# Fitting an antibody to a Roadblock/LAMTOR2 domain

When greasy and charged side chains lie together on a surface, a binder must cover the former without leaving the latter buried and unpaired. That was the problem facing an antibody Fv designed against a Roadblock/LAMTOR2 domain-containing protein from *Simonsiella muelleri*. Every structure and binding effect here was computed, not measured.

Target sequence: MSRFPKAIDILSQIQELEGAIIFNFSTKEILGKITREIDLTAVVDILSTTVKHHQNLICELELLDMIEQTLITSNSYYHITYIVPQFDNVAVHAVVSRYTMLPYTIKMLEDAVYSMR

Starting Fv: VH: DVQLQESGPSLVKPSQTLSLTCSVTGDSISDDPWSWIRKFPGNRLEYMGFVDSEDSTHYNPSLKSRISITRDTSKNQYYLDLNSVTTEDTATYYCANGQLVYWGQGTLVTVSA VL: DIVLTQSPATLSVTPGNSVSLSCRASQSVLNYLHWYQQKSHESPRLLIKYAFQRESGIPSRFSGSGSGTDFTLSINSVETEDFGMYFCQQNDEEPKTFGGGTKLEIK

A model of the two together, with the target as the first chain:
């Protein structure tokens, strides 16, 4: 059951989306998801740990900064994580085909994040 | 803009339920999480929990099953119920938004026979 | 639960001087550490979020630093309106917890 229906609607408009998940990276709670060819339910623990490790890298480098977004490019997919700044410990993760128009996909992800309230 | 105001009894007897109301003005409670925090004598603050836009709740484990946070969007209010209180629950109770930026003025609740 | 230990418990200062308030976490909280001011009979006021980001409307004499386990709130040239309690708060791990506070008082 999704707790952010507007965000889910925006994410679902991404044609090349293979899966998406909205989650709390402290409690590991799933707040919404889209499953097409990829079901992200089973990896919420790994996704949560990954967000924390990226922020820890920034801290270990002694940067006065906060992670906003990560992009991991694999042979077939983009794996994109956005932090949702208006909520404590919430992020959106999406897996999209490498055939996507990346700037358009990024814009749609940002729109989804800013729709969450 | 956003203002929060706690209301409820200032004196509650042990074993009873402490019930408080937070009235919110300047914004709708429908879309955001809303929190309760308390400050004990001696200046110790404790985060109690929140209720979100889907009526899902997240509570401090220290309060276990004693706490209930609910809301009524038609009144733009949300509520704290704390069951089976003892004198150790004597505190100033604050309502606040989910990110703890907007706080009410606080209400002192004394638990005494 | 993550314990936040603030020191000193009380800090007496003459207006115009600068002070530093310490907050230490029992385990790393990354940058998820925030600072609040609470004056007598008032609600807490957010000063600094995420260790270093000043909240809108907070004077530039307030600054935060640190990450991981050791954090500092600095007040450069303390003004009379700054006296009161200061609390740190973490939201890295549930439940959210607060430090015991530092009282800043006039010397």
């Amino acid at each position: 059951m999704s707790r952010f229906p507007k965000a889910i609607d925006i994410l679902s408009q991404i044609q090349e989306l293979e899966g998406a998940i909205i989650f709390n990276f402290s409690t590991k709670e799933i707040l919404g998801k889209i499953t097409r060819e990829i079901d992200l339910t089973a990896v919420v623990d790994i996704l949560s740990t990954t967000v924390k490790h990226h922020q820890n890298l920034i801290c270990e480098l002694e940067l006065l900064d906060m992670i906003e977004q990560t992009l991991i490019t694999s042979n077939s997919y983009y794996h994109i994580t956005y932090i949702v700044p208006q909520f404590d410990n919430v992020a959106v993760h999406a897996v999209v085909s490498r055939y996507t128009m990346l700037p358009y996909t990024i814009k749609m992800l940002e729109d989804a994040v800013y729709s969450m309230r | 803009d956003v203002q929060l105001q706690e209301s409820g009894p200032s004196l509650v007897k042990p074993s009873q339920t402490l019930s408080l109301t937070c009235s919110v003005t300047g914004d709708s409670i429908s879309d955001d999480p809303w929190s309760w925090i308390r400050k004990f004598p001696g200046n110790r603050l404790e985060y109690m929990g929140f209720v979100d836009s889907e009526d899902s709740t997240h509570y401090n484990p220290s309060l276990k099953s004693r706490i209930s946070i609910t809301r009524d969007t038609s009144k733009n209010q949300y509520y704290l119920d704390l069951n089976s209180v003892t004198t150790e629950d004597t505190a100033t109770y604050y309502c606040a938004n989910g990110q703890l930026v907007y706080w009410g003025q606080g209400t002192l609740v004394t638990v005494s026979a | 639960d993550i314990v936040l230990t603030q020191s000193p418990a009380t800090l007496s200062v003459t207006p115009g001087n600068s002070v530093s308030l310490s907050c230490r976490a029992s385990q790393s909280v990354l940058n998820y550490l925030h600072w609040y001011q609470q004056k007598s009979h008032e609600s807490p006021r957010l000063l600094i979020k995420y260790a270093f980001q000043r909240e809108s409307g907070i004077p530039s004499r307030f600054s935060g630093s640190g990450s991981g386990t050791d954090f500092t709130l600095s007040i450069n040239s303390v003004e009379t309106e700054d006296f009161g309690m200061y609390f740190c708060q973490q939201n890295d791990e549930e439940p959210k917890t607060f430090g015991g506070g530092t009282k800043l008082e006039i010397k």

Numbering runs sequentially along each chain, not by an antibody scheme. Each mutant was built from and compared with the incumbent, the best design so far, and only a mutant that replaced it passed its mutations on.

## CDR-H2 and CDR-L1

One would expect the heavy-chain D52Y mutant to bind more tightly than the starting Fv. The start had no reliable placement on the target, whereas the new CDR-H2 tyrosine lay against target Leu31, on a strand. An aromatic ring plausibly suited that leucine better than a carboxylate, which is costly to strip of water. This mutant became the incumbent.

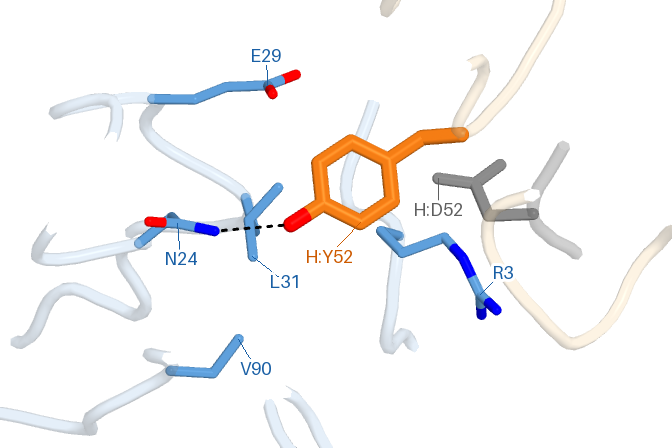
Heavy-chain D52Y, with the old side chain gray, the new one orange, and target residues including Arg3, Glu29 and Leu31 blue. In every panel, a dashed line is a polar contact in that particular model; the discussion ignores those that don't recur across predictions.

Heavy-chain Y52R with light-chain L30F and Y32S was expected to weaken the complex greatly. In CDR-L1, Leu30 had rested on the target helix at Lys52, Gln55 and Asn56, and Tyr32 on the first two of these. The mutant could not be placed reliably, and no single mutation could be blamed.

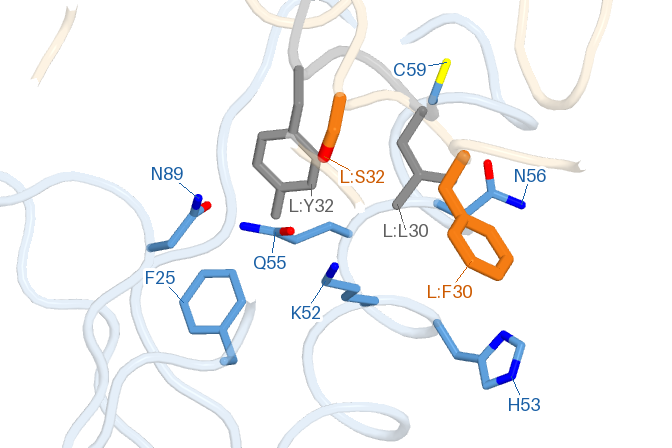
Light-chain L30F and Y32S with target Lys52, Gln55 and Asn56.

The computed effect of heavy-chain Y52A was unfavorable for binding. No dependable complex emerged, probably because a methyl group could not cover target Leu31 as the ring had.

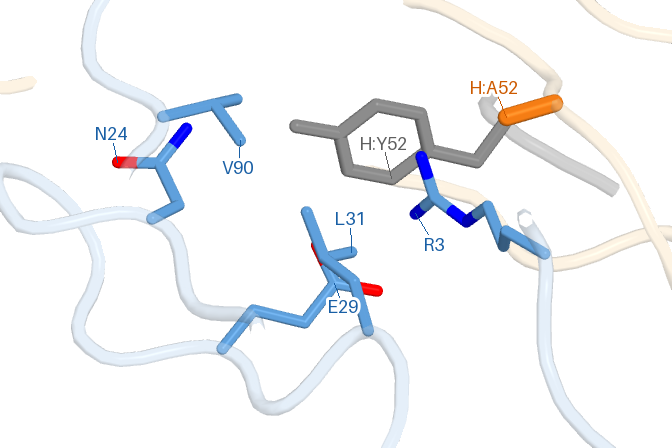
Heavy-chain Y52A with target Glu29, Leu31 and Val90.

In the heavy-chain Y52R mutant, predicted recognition of the target was poorer. The arrangement against target Leu31 again became uncertain, suggesting that a long, charged side chain was no substitute for a ring. The loss was smaller than in the triple mutant, so the light-chain pair had probably added harm there.

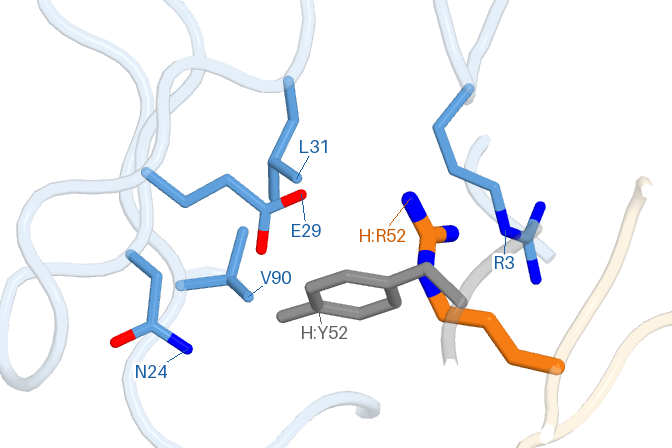
Heavy-chain Y52R with target Arg3, Glu29 and Leu31.

With heavy-chain H58Q and light-chain Y32K, binding was expected to fall far below the incumbent's. His58, in CDR-H2, had touched target Thr27 and Glu29 and hydrogen-bonded to the latter. Glutamine may have missed that geometry, or the new lysine may have repelled target Lys52, but no clear binding mode remained to inspect.

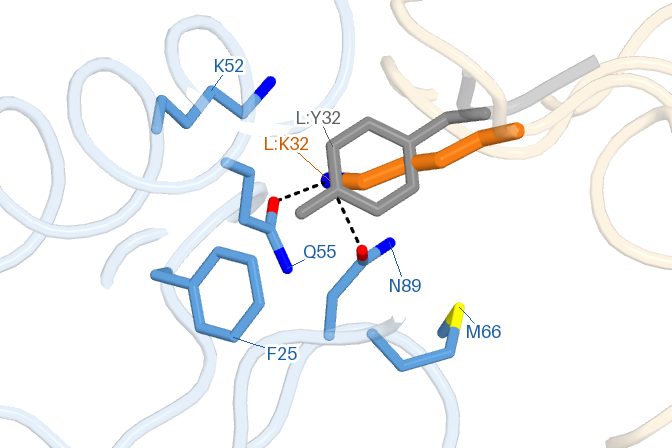
Light-chain Y32K with target Phe25, Lys52 and Gln55.

## The light-chain loops

Light-chain L30T with E94D likely made a much poorer binder than the incumbent. Both side chains became shorter, one facing the target helix and the other, in CDR-L3, facing target Thr27. Lost reach at either site could have explained why the model found no settled complex.

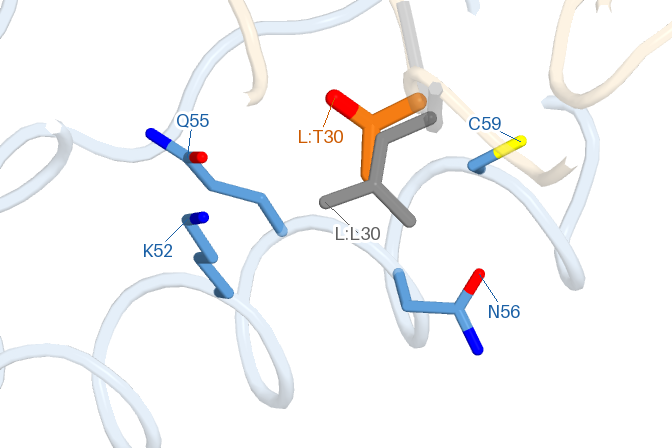
Light-chain L30T with target Lys52, Gln55 and Asn56.

One would expect the light-chain F52N mutant to bind far more weakly. The CDR-L2 phenylalanine had covered the target loop at Leu64, Asp65 and Met66, and with asparagine the docking became unreliable. A small polar amide was presumably a poor partner for leucine and methionine.

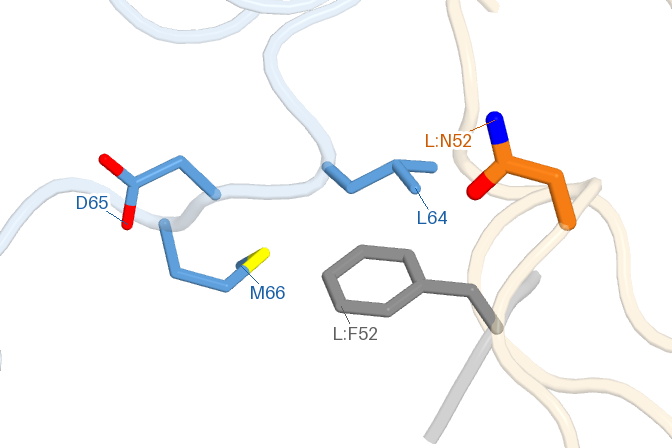
Light-chain F52N with target Leu64, Asp65 and Met66.

Light-chain Y50I with D92E was expected to weaken the complex severely. Tyr50, in CDR-L2, had leaned on target Met66. Asp92, in CDR-L3, had formed a salt bridge with target Lys52 and backbone hydrogen bonds to it and Ser26. Although glutamate kept the charge, no convincing complex survived, perhaps owing to its extra length or to the missing ring.

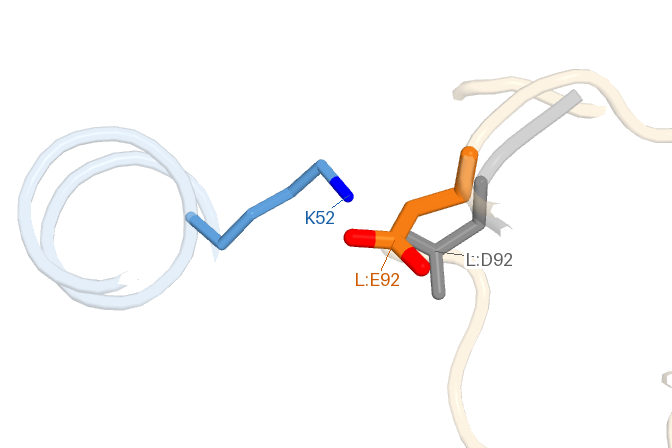
Light-chain D92E, overlaid on the earlier design's pose, with target Lys52.

The modelled effect of light-chain K96V was strongly unfavorable. This CDR-L3 lysine had only grazed target Asp88, so direct contact hardly explained the loss of a defined complex. Longer-range attraction between the opposite charges may have mattered.

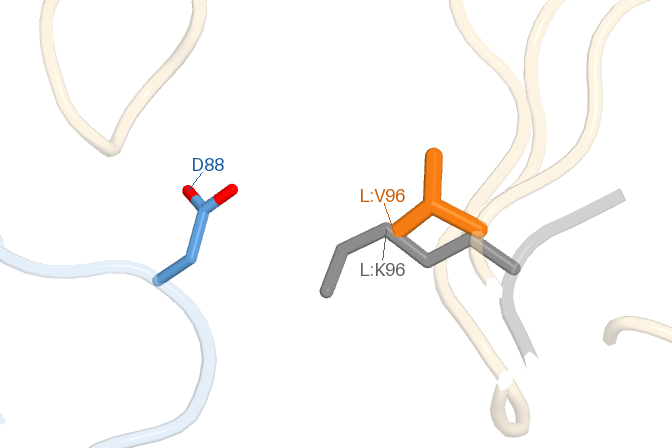
Light-chain K96V with target Asp88.

In the mutant combining heavy-chain H58D and light-chain D92Q, predicted recognition was far poorer. One mutation put an acid where histidine had bonded to target Glu29, and the other removed the charge paired with target Lys52. With no trustworthy structure, repulsion from Glu29 was a plausible but unproven cause.

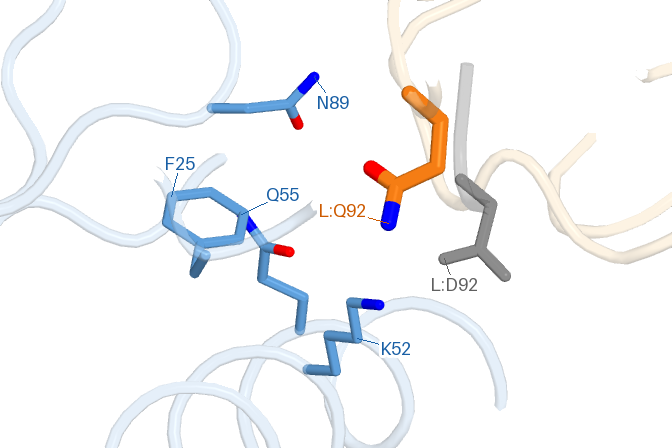
Light-chain D92Q with target Phe25, Lys52 and Asn89.

With light-chain L30F and Y32F, binding was expected to drop sharply. Both original residues had met the target helix, and the mutant found no assured placement. The ring at light-chain position 30 may have been too bulky, consistent with the earlier L30F mutant, although the lost tyrosine hydroxyl could also have counted.

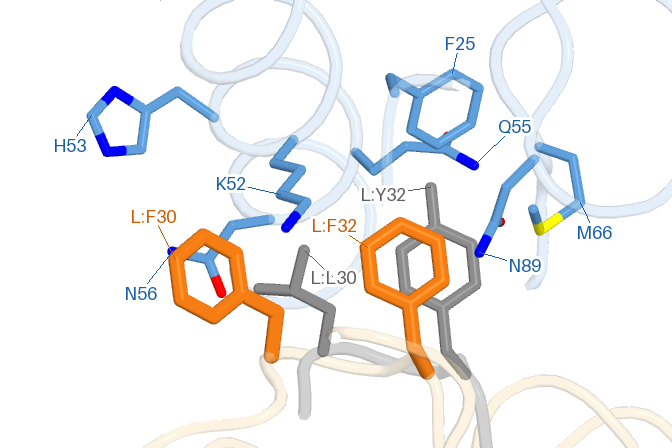
Light-chain L30F and Y32F with target Lys52, Gln55 and Asn56.

## Both chains and the target's loops

Heavy-chain D31Y with light-chain E94D likely made a better binder than the incumbent. Like the aspartate before it, the CDR-H1 tyrosine made a backbone hydrogen bond to target Arg3 and lay against target Arg117. Light-chain Asp94 still touched target Thr27, while light-chain Tyr32 lost contact with target Lys52. These contacts did not explain the gain, though aromatic rings can stack well on arginine.

Both mutations were carried forward. Since E94D was tolerated here, L30T became the likelier culprit in their earlier pairing.

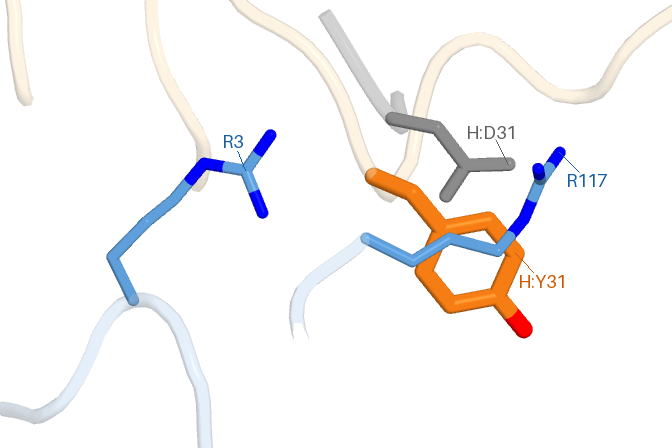
Heavy-chain D31Y with target Arg3 and Arg117.

One would expect the heavy-chain H58Y mutant to bind much more weakly than this new incumbent. This mutation alone left the Fv without a reliable position. Histidine's compact ring probably fitted against target Thr27 and bonded to Glu29 in a way the longer tyrosine could not, which also cast suspicion on the earlier H58Q and H58D.

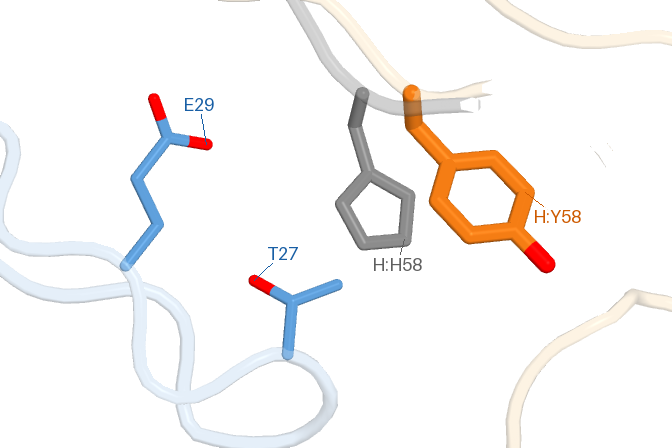
Heavy-chain H58Y with target Thr27 and Glu29.

Heavy-chain Y52D and H58Y with light-chain N91T were expected to weaken the complex greatly. Heavy-chain Tyr52 had by then been touching target Arg3 as well as Leu31, and Asn91 in CDR-L3 had hydrogen-bonded to target Asp88 and Asn89. No clear binding mode remained. Both heavy-chain replacements had already fared poorly, so little could be learned about N91T.

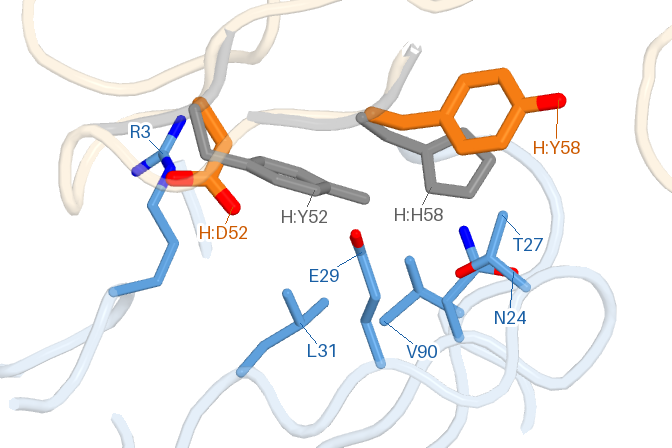
Heavy-chain Y52D and H58Y, overlaid on the earlier design's pose, with target Arg3, Thr27, Glu29 and Leu31.

The computed effect of heavy-chain S56Y with light-chain N31Y and D92L was strongly favorable. Ser56, in CDR-H2, had made no lasting contact. Tyrosine there reached target Ser2, Arg3 and Leu31 and hydrogen-bonded to the backbone of target Met1.

In CDR-L1, Asn31 had hydrogen-bonded to target Gln55 and touched Cys59 and Met66. Tyrosine gave up that bond but kept the other contacts, added target Ile58 and Leu64, and bonded to the Leu64 backbone. Light-chain Leu92 lost the salt bridge and backbone bond to target Lys52, yet still rested against it and kept the backbone bond to target Ser26.

Elsewhere in the light chain, Tyr32 gained contact with target Phe25 and Asp94 gained a backbone bond to target Ser26, while Phe52 parted from target Met66 and Ser67 from target Cys59. Broader nonpolar coverage plausibly drove the gain, but no mutation was tested alone. The light-chain Asp92 salt bridge was evidently dispensable in this setting. All three mutations were kept.

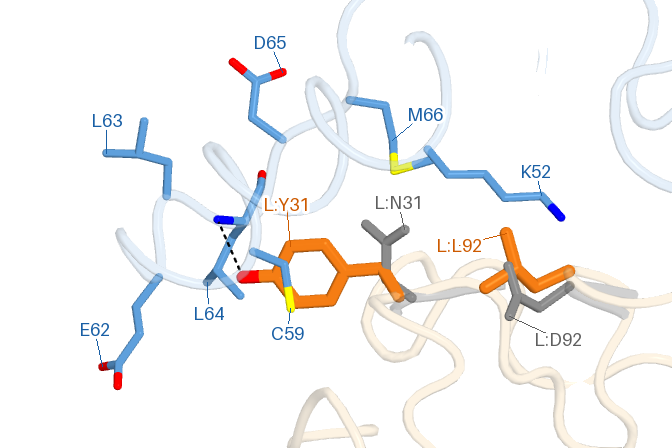
Light-chain N31Y and D92L with target Lys52, Cys59, Leu64 and Met66.

## The whole interface

That mutant was the best design overall, predicted to bind far better than the start. It carried heavy-chain D31Y, D52Y and S56Y and light-chain N31Y, D92L and E94D.

Final Fv: VH: DVQLQESGPSLVKPSQTLSLTCSVTGDSISYDPWSWIRKFPGNRLEYMGFVYSEDYTHYNPSLKSRISITRDTSKNQYYLDLNSVTTEDTATYYCANGQLVYWGQGTLVTVSA VL: DIVLTQSPATLSVTPGNSVSLSCRASQSVLYYLHWYQQKSHESPRLLIKYAFQRESGIPSRFSGSGSGTDFTLSINSVETEDFGMYFCQQNLEDPKTFGGGTKLEIK

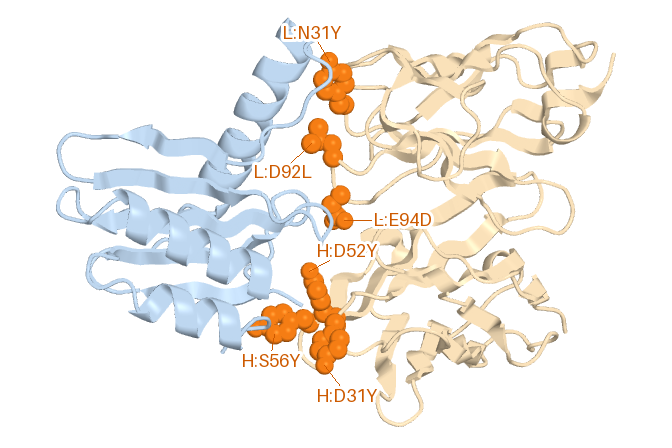
The final complex, with the target pale blue, the Fv pale orange, and side chains that differ from the start as orange spheres.

The predictions favored aromatic rings over the target's exposed nonpolar patches. Single mutants supported heavy-chain Tyr52, which ended against target Arg3, Phe4, Leu31 and Phe87, and light-chain Phe52 beside target Leu64. Tyrosines at heavy-chain positions 31 and 56 and light-chain position 31 were favored only as parts of combinations, as was light-chain Leu92. Evidence for keeping light-chain Leu30 and Tyr32 along the helix also came from combinations.

At the target's acids, the predictions favored heavy-chain His58 for Glu29 and light-chain Lys96 for Asp88, the latter pair forming a salt bridge in the final model. Heavy-chain Gln99 and light-chain Asn91 also hydrogen-bonded to target Asp88, and light-chain Glu93 paired with target Lys52, though none was probed alone.

The predictions argued against small or charged residues at heavy-chain position 52, a small amide at light-chain position 52, valine in place of light-chain Lys96, and every replacement tried for heavy-chain His58. Rings were not favored everywhere: tyrosine at heavy-chain position 58 fared badly, as did both mutants with phenylalanine at light-chain position 30.